# Nanobody variants against a phosphotyrosine protein phosphatase I domain

The target is a phosphotyrosine protein phosphatase I domain-containing protein from Pseudomonadota.

Target sequence: MTDSRIYNVLFLCTGNSARSIMAEALMNHWGGGQFRAFSAGSQPTGTVNPFALKQLREARLPTGGYRSKSWDEFAGAGAPVMDFVFTVCDNAANEVCPVWPGQPMTAHWGVEDPAAFLGSEADKDRAFFRAFETLQRRIQLLLSLPIASLDSMALQTQVDEIGKA

Starting nanobody, numbered sequentially along the chain: EVQLVESGGGLVQPGGSLTLSCAASGSTSGINIMAWYRQAPGKKRELVAGINSGGGANYADSVKGRFTISRDNAKNSVYLQMNSLRAEDTAVYYCAVFSIGSGGKDHWGQGTLVTVSS

Here is the predicted structure of the unmutated complex.
Amino acid sequence: MTDSRIYNVLFLCTGNSARSIMAEALMNHWGGGQFRAFSAGSQPTGTVNPFALKQLREARLPTGGYRSKSWDEFAGAGAPVMDFVFTVCDNAANEVCPVWPGQPMTAHWGVEDPAAFLGSEADKDRAFFRAFETLQRRIQLLLSLPIASLDSMALQTQVDEIGKA
Amino acid sequence: EVQLVESGGGLVQPGGSLTLSCAASGSTSGINIMAWYRQAPGKKRELVAGINSGGGANYADSVKGRFTISRDNAKNSVYLQMNSLRAEDTAVYYCAVFSIGSGGKDHWGQGTLVTVSS
Repeated sequence: MTDSRIYNVLFLCTGNSARSIMAEALMNHWGGGQFRAFSAGSQPTGTVNPFALKQLREARLPTGGYRSKSWDEFAGAGAPVMDFVFTVCDNAANEVCPVWPGQPMTAHWGVEDPAAFLGSEADKDRAFFRAFETLQRRIQLLLSLPIASLDSMALQTQVDEIGKA
Repeated sequence: EVQLVESGGGLVQPGGSLTLSCAASGSTSGINIMAWYRQAPGKKRELVAGINSGGGANYADSVKGRFTISRDNAKNSVYLQMNSLRAEDTAVYYCAVFSIGSGGKDHWGQGTLVTVSS
């Protein structure tokens, strides 16, 4: 019987400003003391999108400490070893990423870019809410799995199916 | 930067109880998970319990039902109530915090020794 552990989860998106930030925040909330979340991007914008922060505040999630950062922070010596790496935008899924230490389980959980949505502030709020809700549903589905007891092939299949939800 | 101050370790008889405390100071606004780990001589460090800012707790199977983690967000403090202590609980116990946006940079306490012996 394997003891409980804290799982490390990395959410990737090209800019690391919106979808991956919201996914990180959601996992930090719903994962309890069992999951430790991170986010990064291949071409980080350097700033967290204000609509992402607004969505977190409306959901009563903490907003402090999030930053847009390069995925290189997670590929070097001294970086935490990831258990899972999820791409949450389509561009990140097709990018040549670093070889991650420890060979984490990877899956594509792509969500339409809410920041590309043109329209009123209310329209943008709605787009960010829809992205937030999709990410929340997927994170809750992952947390419902018996991760410690599934073999790696079964877990990979379930994790891939979550990305379609 | 976060600083961690642990207390509460000591010598206790089998079946006894002990409470560990850890207070975080400094740049505490980003702390999400506060956790206790332990390391017995000759063994790898292992998770004992973790708790996020919302109160969701996670325990090692070996301590479930005997240990309780709790947290005071206003004091940035985490506690480990250890009941029904056994010889195999003897270890150095470390407080750890995991912060949002840290890039995986962890903060660890110096450790406090718990010895369970008659």

All structures and binding effects described here are computed, and none is measured.

## The CDRs around target N28, G33 and R36

After N32→F and D106→E, the binder is predicted to lose much of its starting affinity. Its N32, in CDR1, hydrogen-bonds to target N28, and its D106, in CDR3, forms a salt bridge with target R36. Phenylalanine cannot make that hydrogen bond, while glutamate carries the charge farther out. The variant has no reliable pose, so either could be responsible.

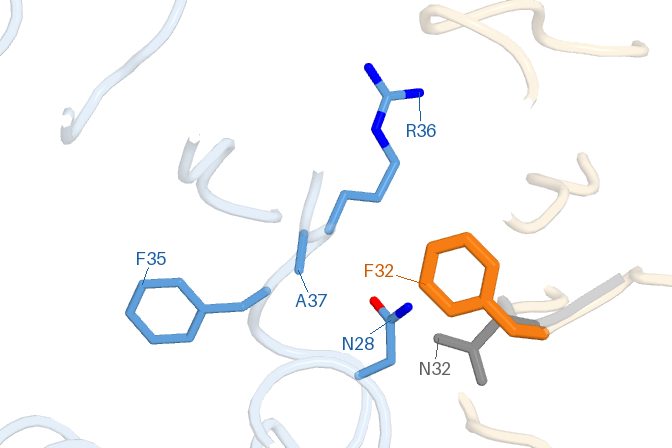
N32→F near target N28 and R36, with the old side chain gray, the new one orange and target residues blue. In every panel, a dashed line is a polar contact in that particular model; the text counts only contacts that most of the models share.

The complex with the G56→P, F98→L variant is modelled as far weaker than the starting one, with an uncertain geometry. Binder G56 shares a backbone hydrogen bond with target G33, which proline, rigid and lacking an amide hydrogen, may disrupt. Binder F98 rests against target I6 and R36, where leucine would offer less surface.

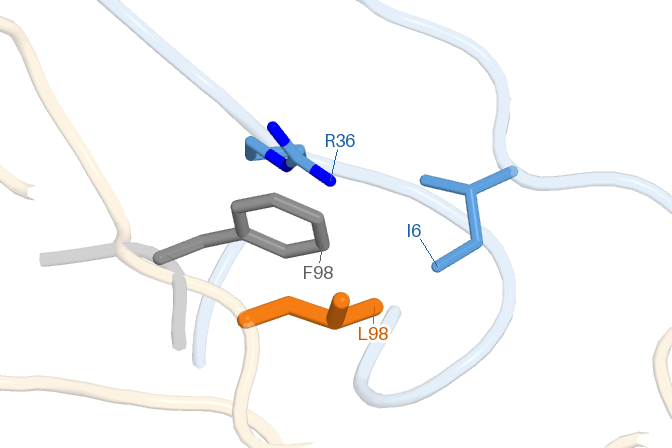
F98→L beside target I6 and R36.

With N32→F, N52→S and D106→E in place, the binder falls far below the start in the prediction and cannot be placed reliably. Its N52 hydrogen-bonds to the backbone of target N28 and H29, which serine may be too short to reach. The other two substitutions already do badly together, so serine's own effect is unknown.

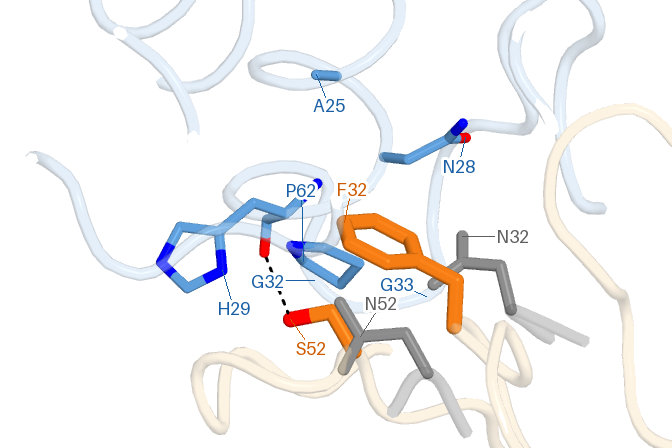
N52→S and N32→F near target N28, H29 and G32.

One would expect the F98→E, G104→F variant to bind far more weakly than the start. No dependable complex emerges. Glutamate would put a charge against hydrophobic target I6, and phenylalanine adds bulk where binder G104 only grazes target R36, F38 and P80.

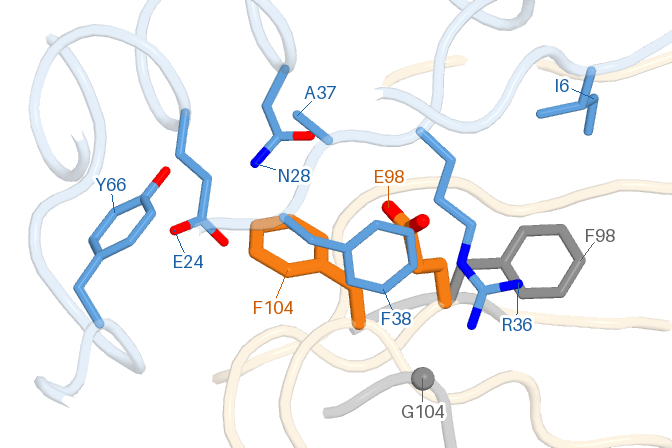
G104→F and F98→E, overlaid on the earlier pose, near target I6, R36 and F38.

## The CDR3 tip and CDR2

If I100→N, G101→L and G104→D were made, binding would be expected to improve on the start. Binder I100 lies against target G65 and Y66, and the backbone of binder G101 bonds to target R67. Their replacements only brush the surface around target F38, and binder D104 makes no lasting contact. However, binder S102 gains a hydrogen bond to target E73 and packing against F74, so the benefit may come from a repositioned loop. All three substitutions carry forward.

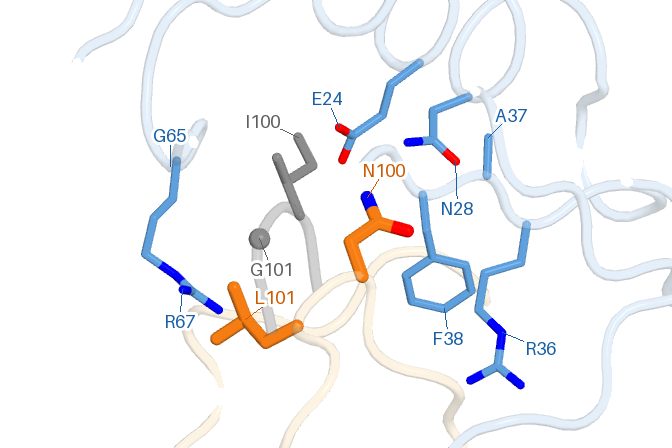
I100→N and G101→L near target F38, G65 and R67.

Adding G56→I and D104→G probably leaves the binder holding more tightly still, according to the model. Binder I56 keeps the backbone bond to target G33 and adds packing against H29, W30 and G32. This hydrophobic contact plausibly outweighs two lost hydrogen bonds, from binder N32 to target N28 and from binder N52 to the backbone of target G32. Binder position 104 has no steady contact either way, though an indirect effect is possible. This becomes the best design so far.

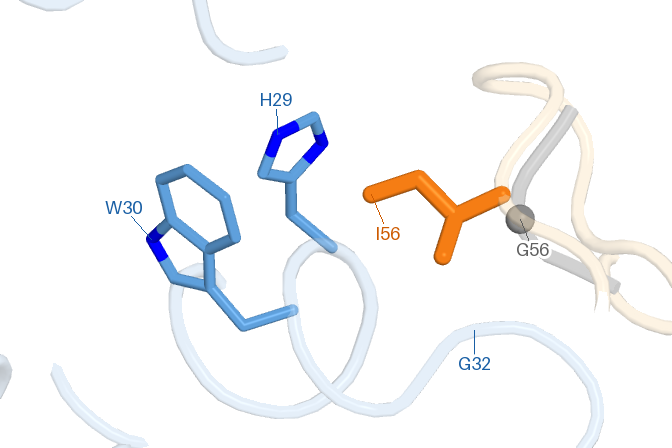
G56→I beside target H29, W30 and G32.

After N58→Q, F98→D and S102→K, computed affinity drops far below that of the best design so far, and the pose is unresolved. Glutamine lengthens binder N58, which bonds to the backbone of target G33 and Q34. Aspartate removes the ring lying on target I6 and R36. Lysine could in principle pair with target E73, but may not fit where serine does.

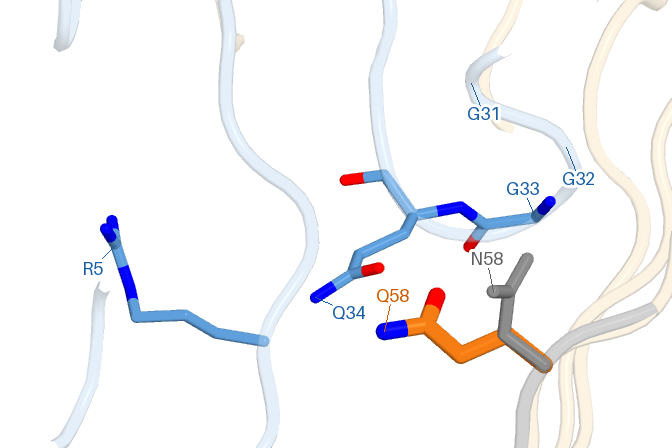
N58→Q, overlaid on the earlier pose, near target G33 and Q34.

The complex with the G50→T, N100→M variant is predicted to be much weaker than that of the best design so far. Binder G50 sits at the edge of contact with target G33, and binder N100 skims target N28 and R36 to F38. Larger side chains might crowd these spots, but without a trustworthy pose the cause stays open.

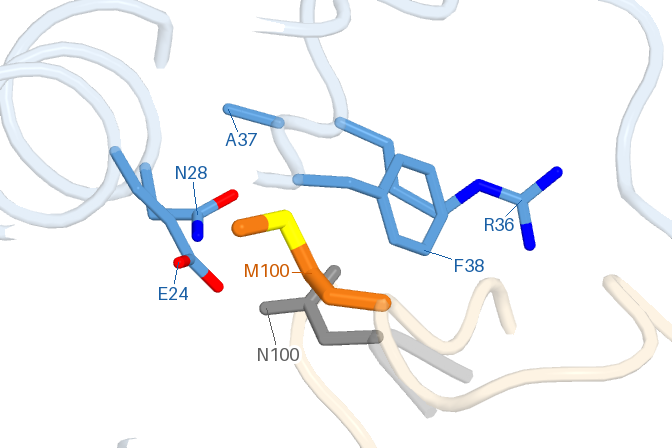
N100→M, overlaid on the earlier pose, near target N28, R36 and F38.

With N32→S, S99→W and S102→H in place, the binder is computed to underperform the best design so far. Its S32 loses asparagine's bond to the backbone of target N28, while its W99 preserves a backbone bond to target R36. Binder H102 leaves target E73 and F74 for A79. The lost hydrogen bonds are a likely cost.

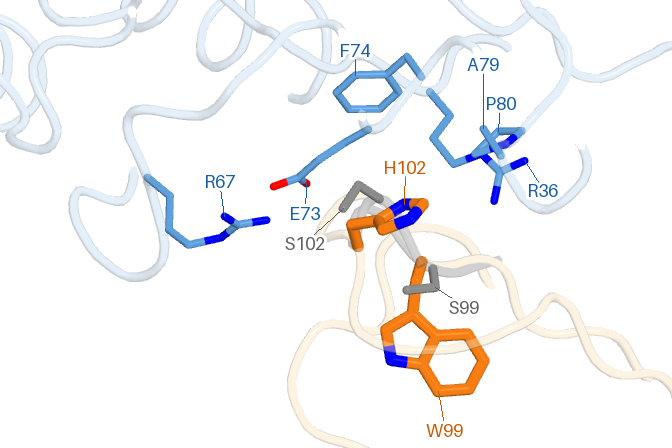
S102→H and S99→W near target R36, E73, F74 and A79.

## The target surface from I6 to the H29 helix

One would expect the I33→D, N58→D variant to bind far more weakly than the best design so far. Binder I33 nestles against target I6, G33 and R36, and binder N58 bonds to target backbone. The model finds no convincing placement, perhaps because the aspartates remove both a hydrophobic surface and a hydrogen-bond donor.

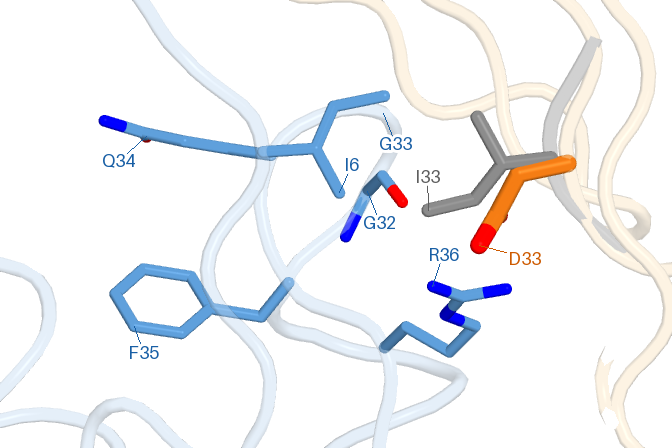
I33→D, overlaid on the earlier pose, near target I6, G33 and R36.

If N32→G and S99→D were made, predicted binding would be about unchanged. Binder D99 retains the backbone bond to target R36, which needs no particular side chain. Binder G32 gives up the bond to target N28, and binder I56 loses its packing on target W30. The contacts do not explain why these losses are tolerated. Neither substitution is kept.

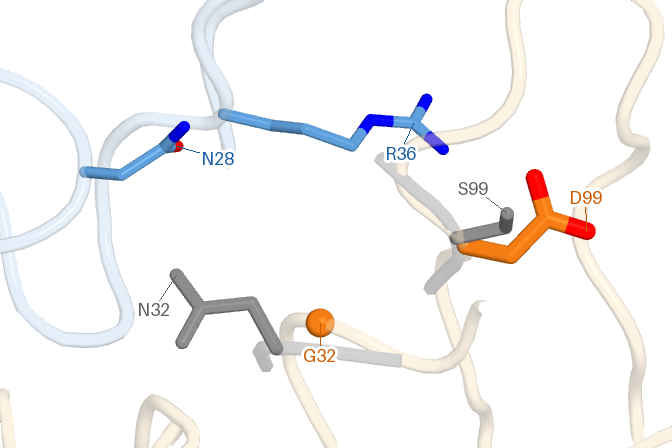
S99→D and N32→G near target N28 and R36.

In the prediction, I51→P with N58→R leaves the binder far weaker than the best design so far, with no settled pose. Binder I51 hardly meets target G33, so proline may act by distorting CDR2. Arginine may be too long to reproduce the bonds from binder N58 to the backbone of target G33 and Q34.

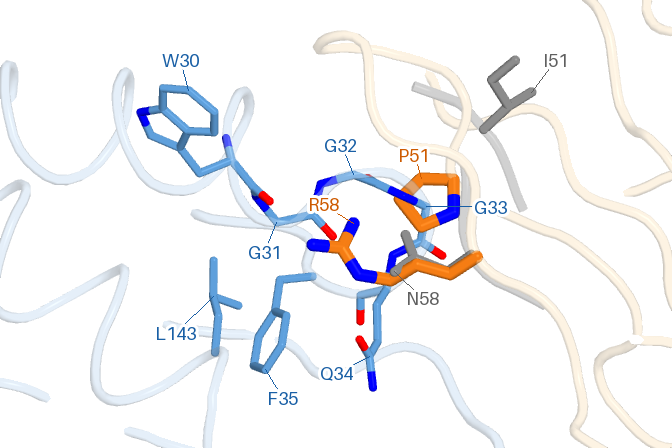
N58→R and I51→P, overlaid on the earlier pose, near target G33 and Q34.

After G54→S and N100→I, the binder shows a predicted gain in affinity over the best design so far. Its S54 packs against and hydrogen-bonds to target H29, where glycine has no stable contact. Its I100 turns a glancing contact into packing on target N28 and R36, different partners from those it has in the starting design. New hydrogen bonds also join binder N58 to target Q34 and binder S102 to target R67. Either substitution may contribute, and both carry forward.

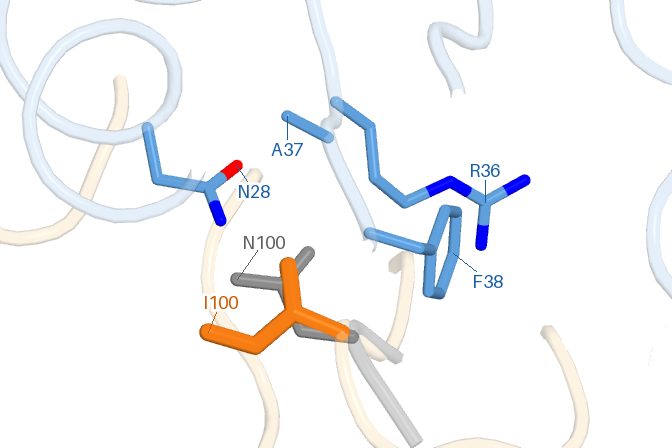
N100→I beside target N28, R36, A37 and F38.

The complex with the I33→R, A35→V variant is modelled as much weaker than that of the new best design so far, and its pose differs. Binder R33 contacts target Q140 and S144 instead of I6, G33 and R36, and the faint contact of binder position 35 moves from target I6 to Q140. A long, positive side chain may be unwelcome between target I6 and R36.

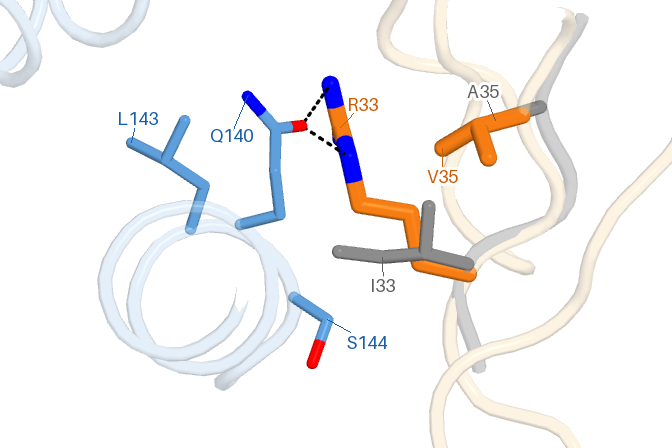
I33→R and A35→V, with the old binder overlaid on the new pose, near target Q140, L143 and S144.

With N32→T and Y59→F in place, the binder is predicted to fall far short of the best design so far. Its T32 leans on target R36 instead of bonding to the N28 backbone, and its S54 loses packing against target H29. Binder position 59 scarcely reaches target S4 with either ring. Since a variant with glycine at binder position 32 is tolerated, threonine's branched shape may matter more than the missing bond, though Y59→F cannot be cleared.

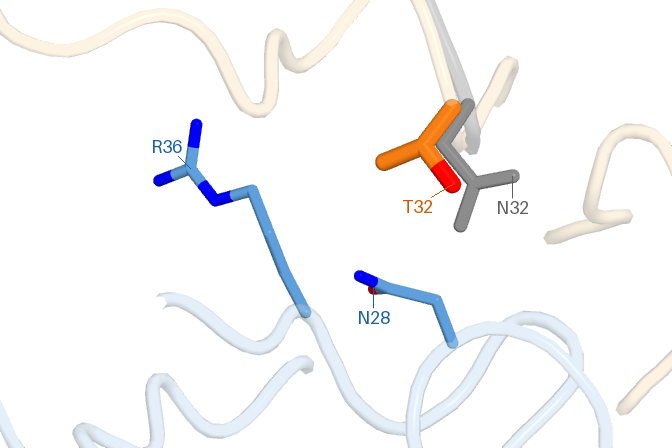
N32→T near target N28 and R36.

One would expect the I33→M, S99→D variant to bind much less tightly than the best design so far, and its placement is uncertain. Binder D99 keeps its backbone bond to target R36 in the earlier, neutral variant, so suspicion falls on methionine, although the backgrounds differ. Its longer, flexible chain may fit target I6, G33 and R36 less well than isoleucine.

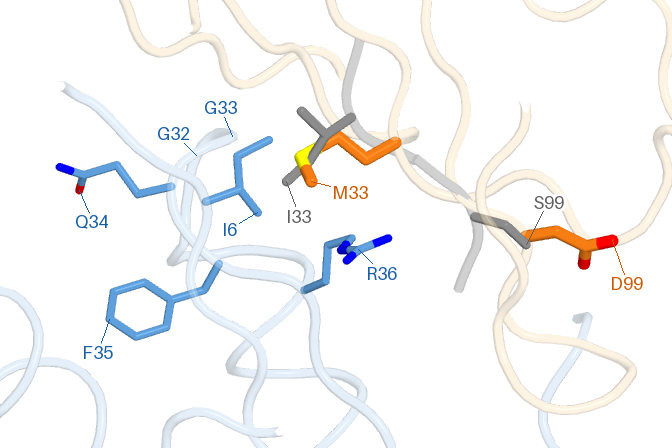
I33→M and S99→D near target I6, G33 and R36.

If N32→D, I56→L and N58→G were made, modelled binding would be severely compromised relative to the best design so far. No credible pose remains. Aspartate lacks asparagine's donor for the target N28 backbone, leucine reshapes the contact with target H29 and W30, and glycine removes the side chain that bonds to target G33 and Q34. Their effects cannot be separated.

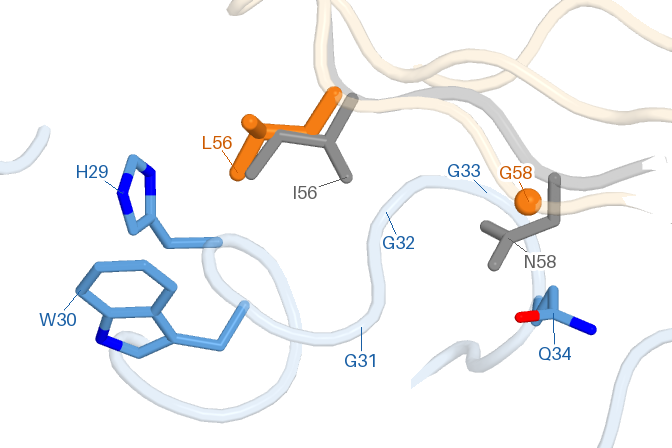
I56→L and N58→G near target H29, W30, G33 and Q34.

## The whole interface

The best design overall is the one reached with G54→S and N100→I: EVQLVESGGGLVQPGGSLTLSCAASGSTSGINIMAWYRQAPGKKRELVAGINSSGIANYADSVKGRFTISRDNAKNSVYLQMNSLRAEDTAVYYCAVFSILSGGKDHWGQGTLVTVSS

It differs from the start by G54→S, G56→I and G101→L, since positions 100 and 104 return to their original residues. It is predicted to bind far better than the start, with a confidently modelled interface.

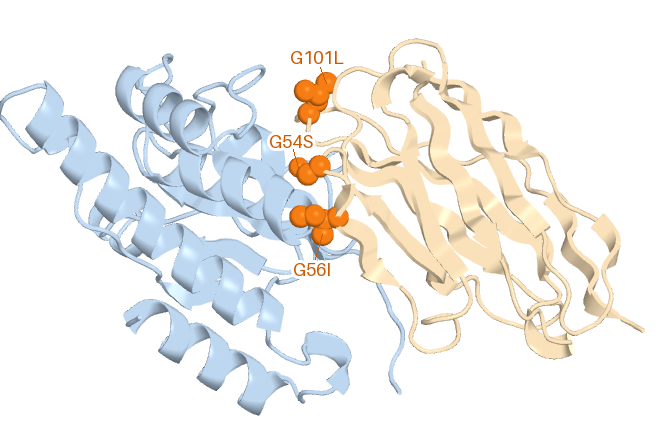
The final complex, with the target pale blue, the binder pale orange and side chains that differ from the start as orange spheres.

The predictions favor a binder that covers target I6 and R36 with hydrophobic I33 and F98. Target R36 is further held by the binder's I100, S99 backbone and acidic D106. Along target N28 to Q34, they favor hydrogen-bonding asparagines at binder positions 32, 52 and 58, a small polar serine at 54 and isoleucine at 56. In CDR3, serine at 102 suits target R67, E73 and F74.

They disfavor variants with charges at binder positions 33, 58 or 98, proline in CDR2, or aromatic or β-branched residues at 32. Even conservative substitutions at contact positions appear in much weaker variants. Every variant combines substitutions, so each preference for a single position remains an inference.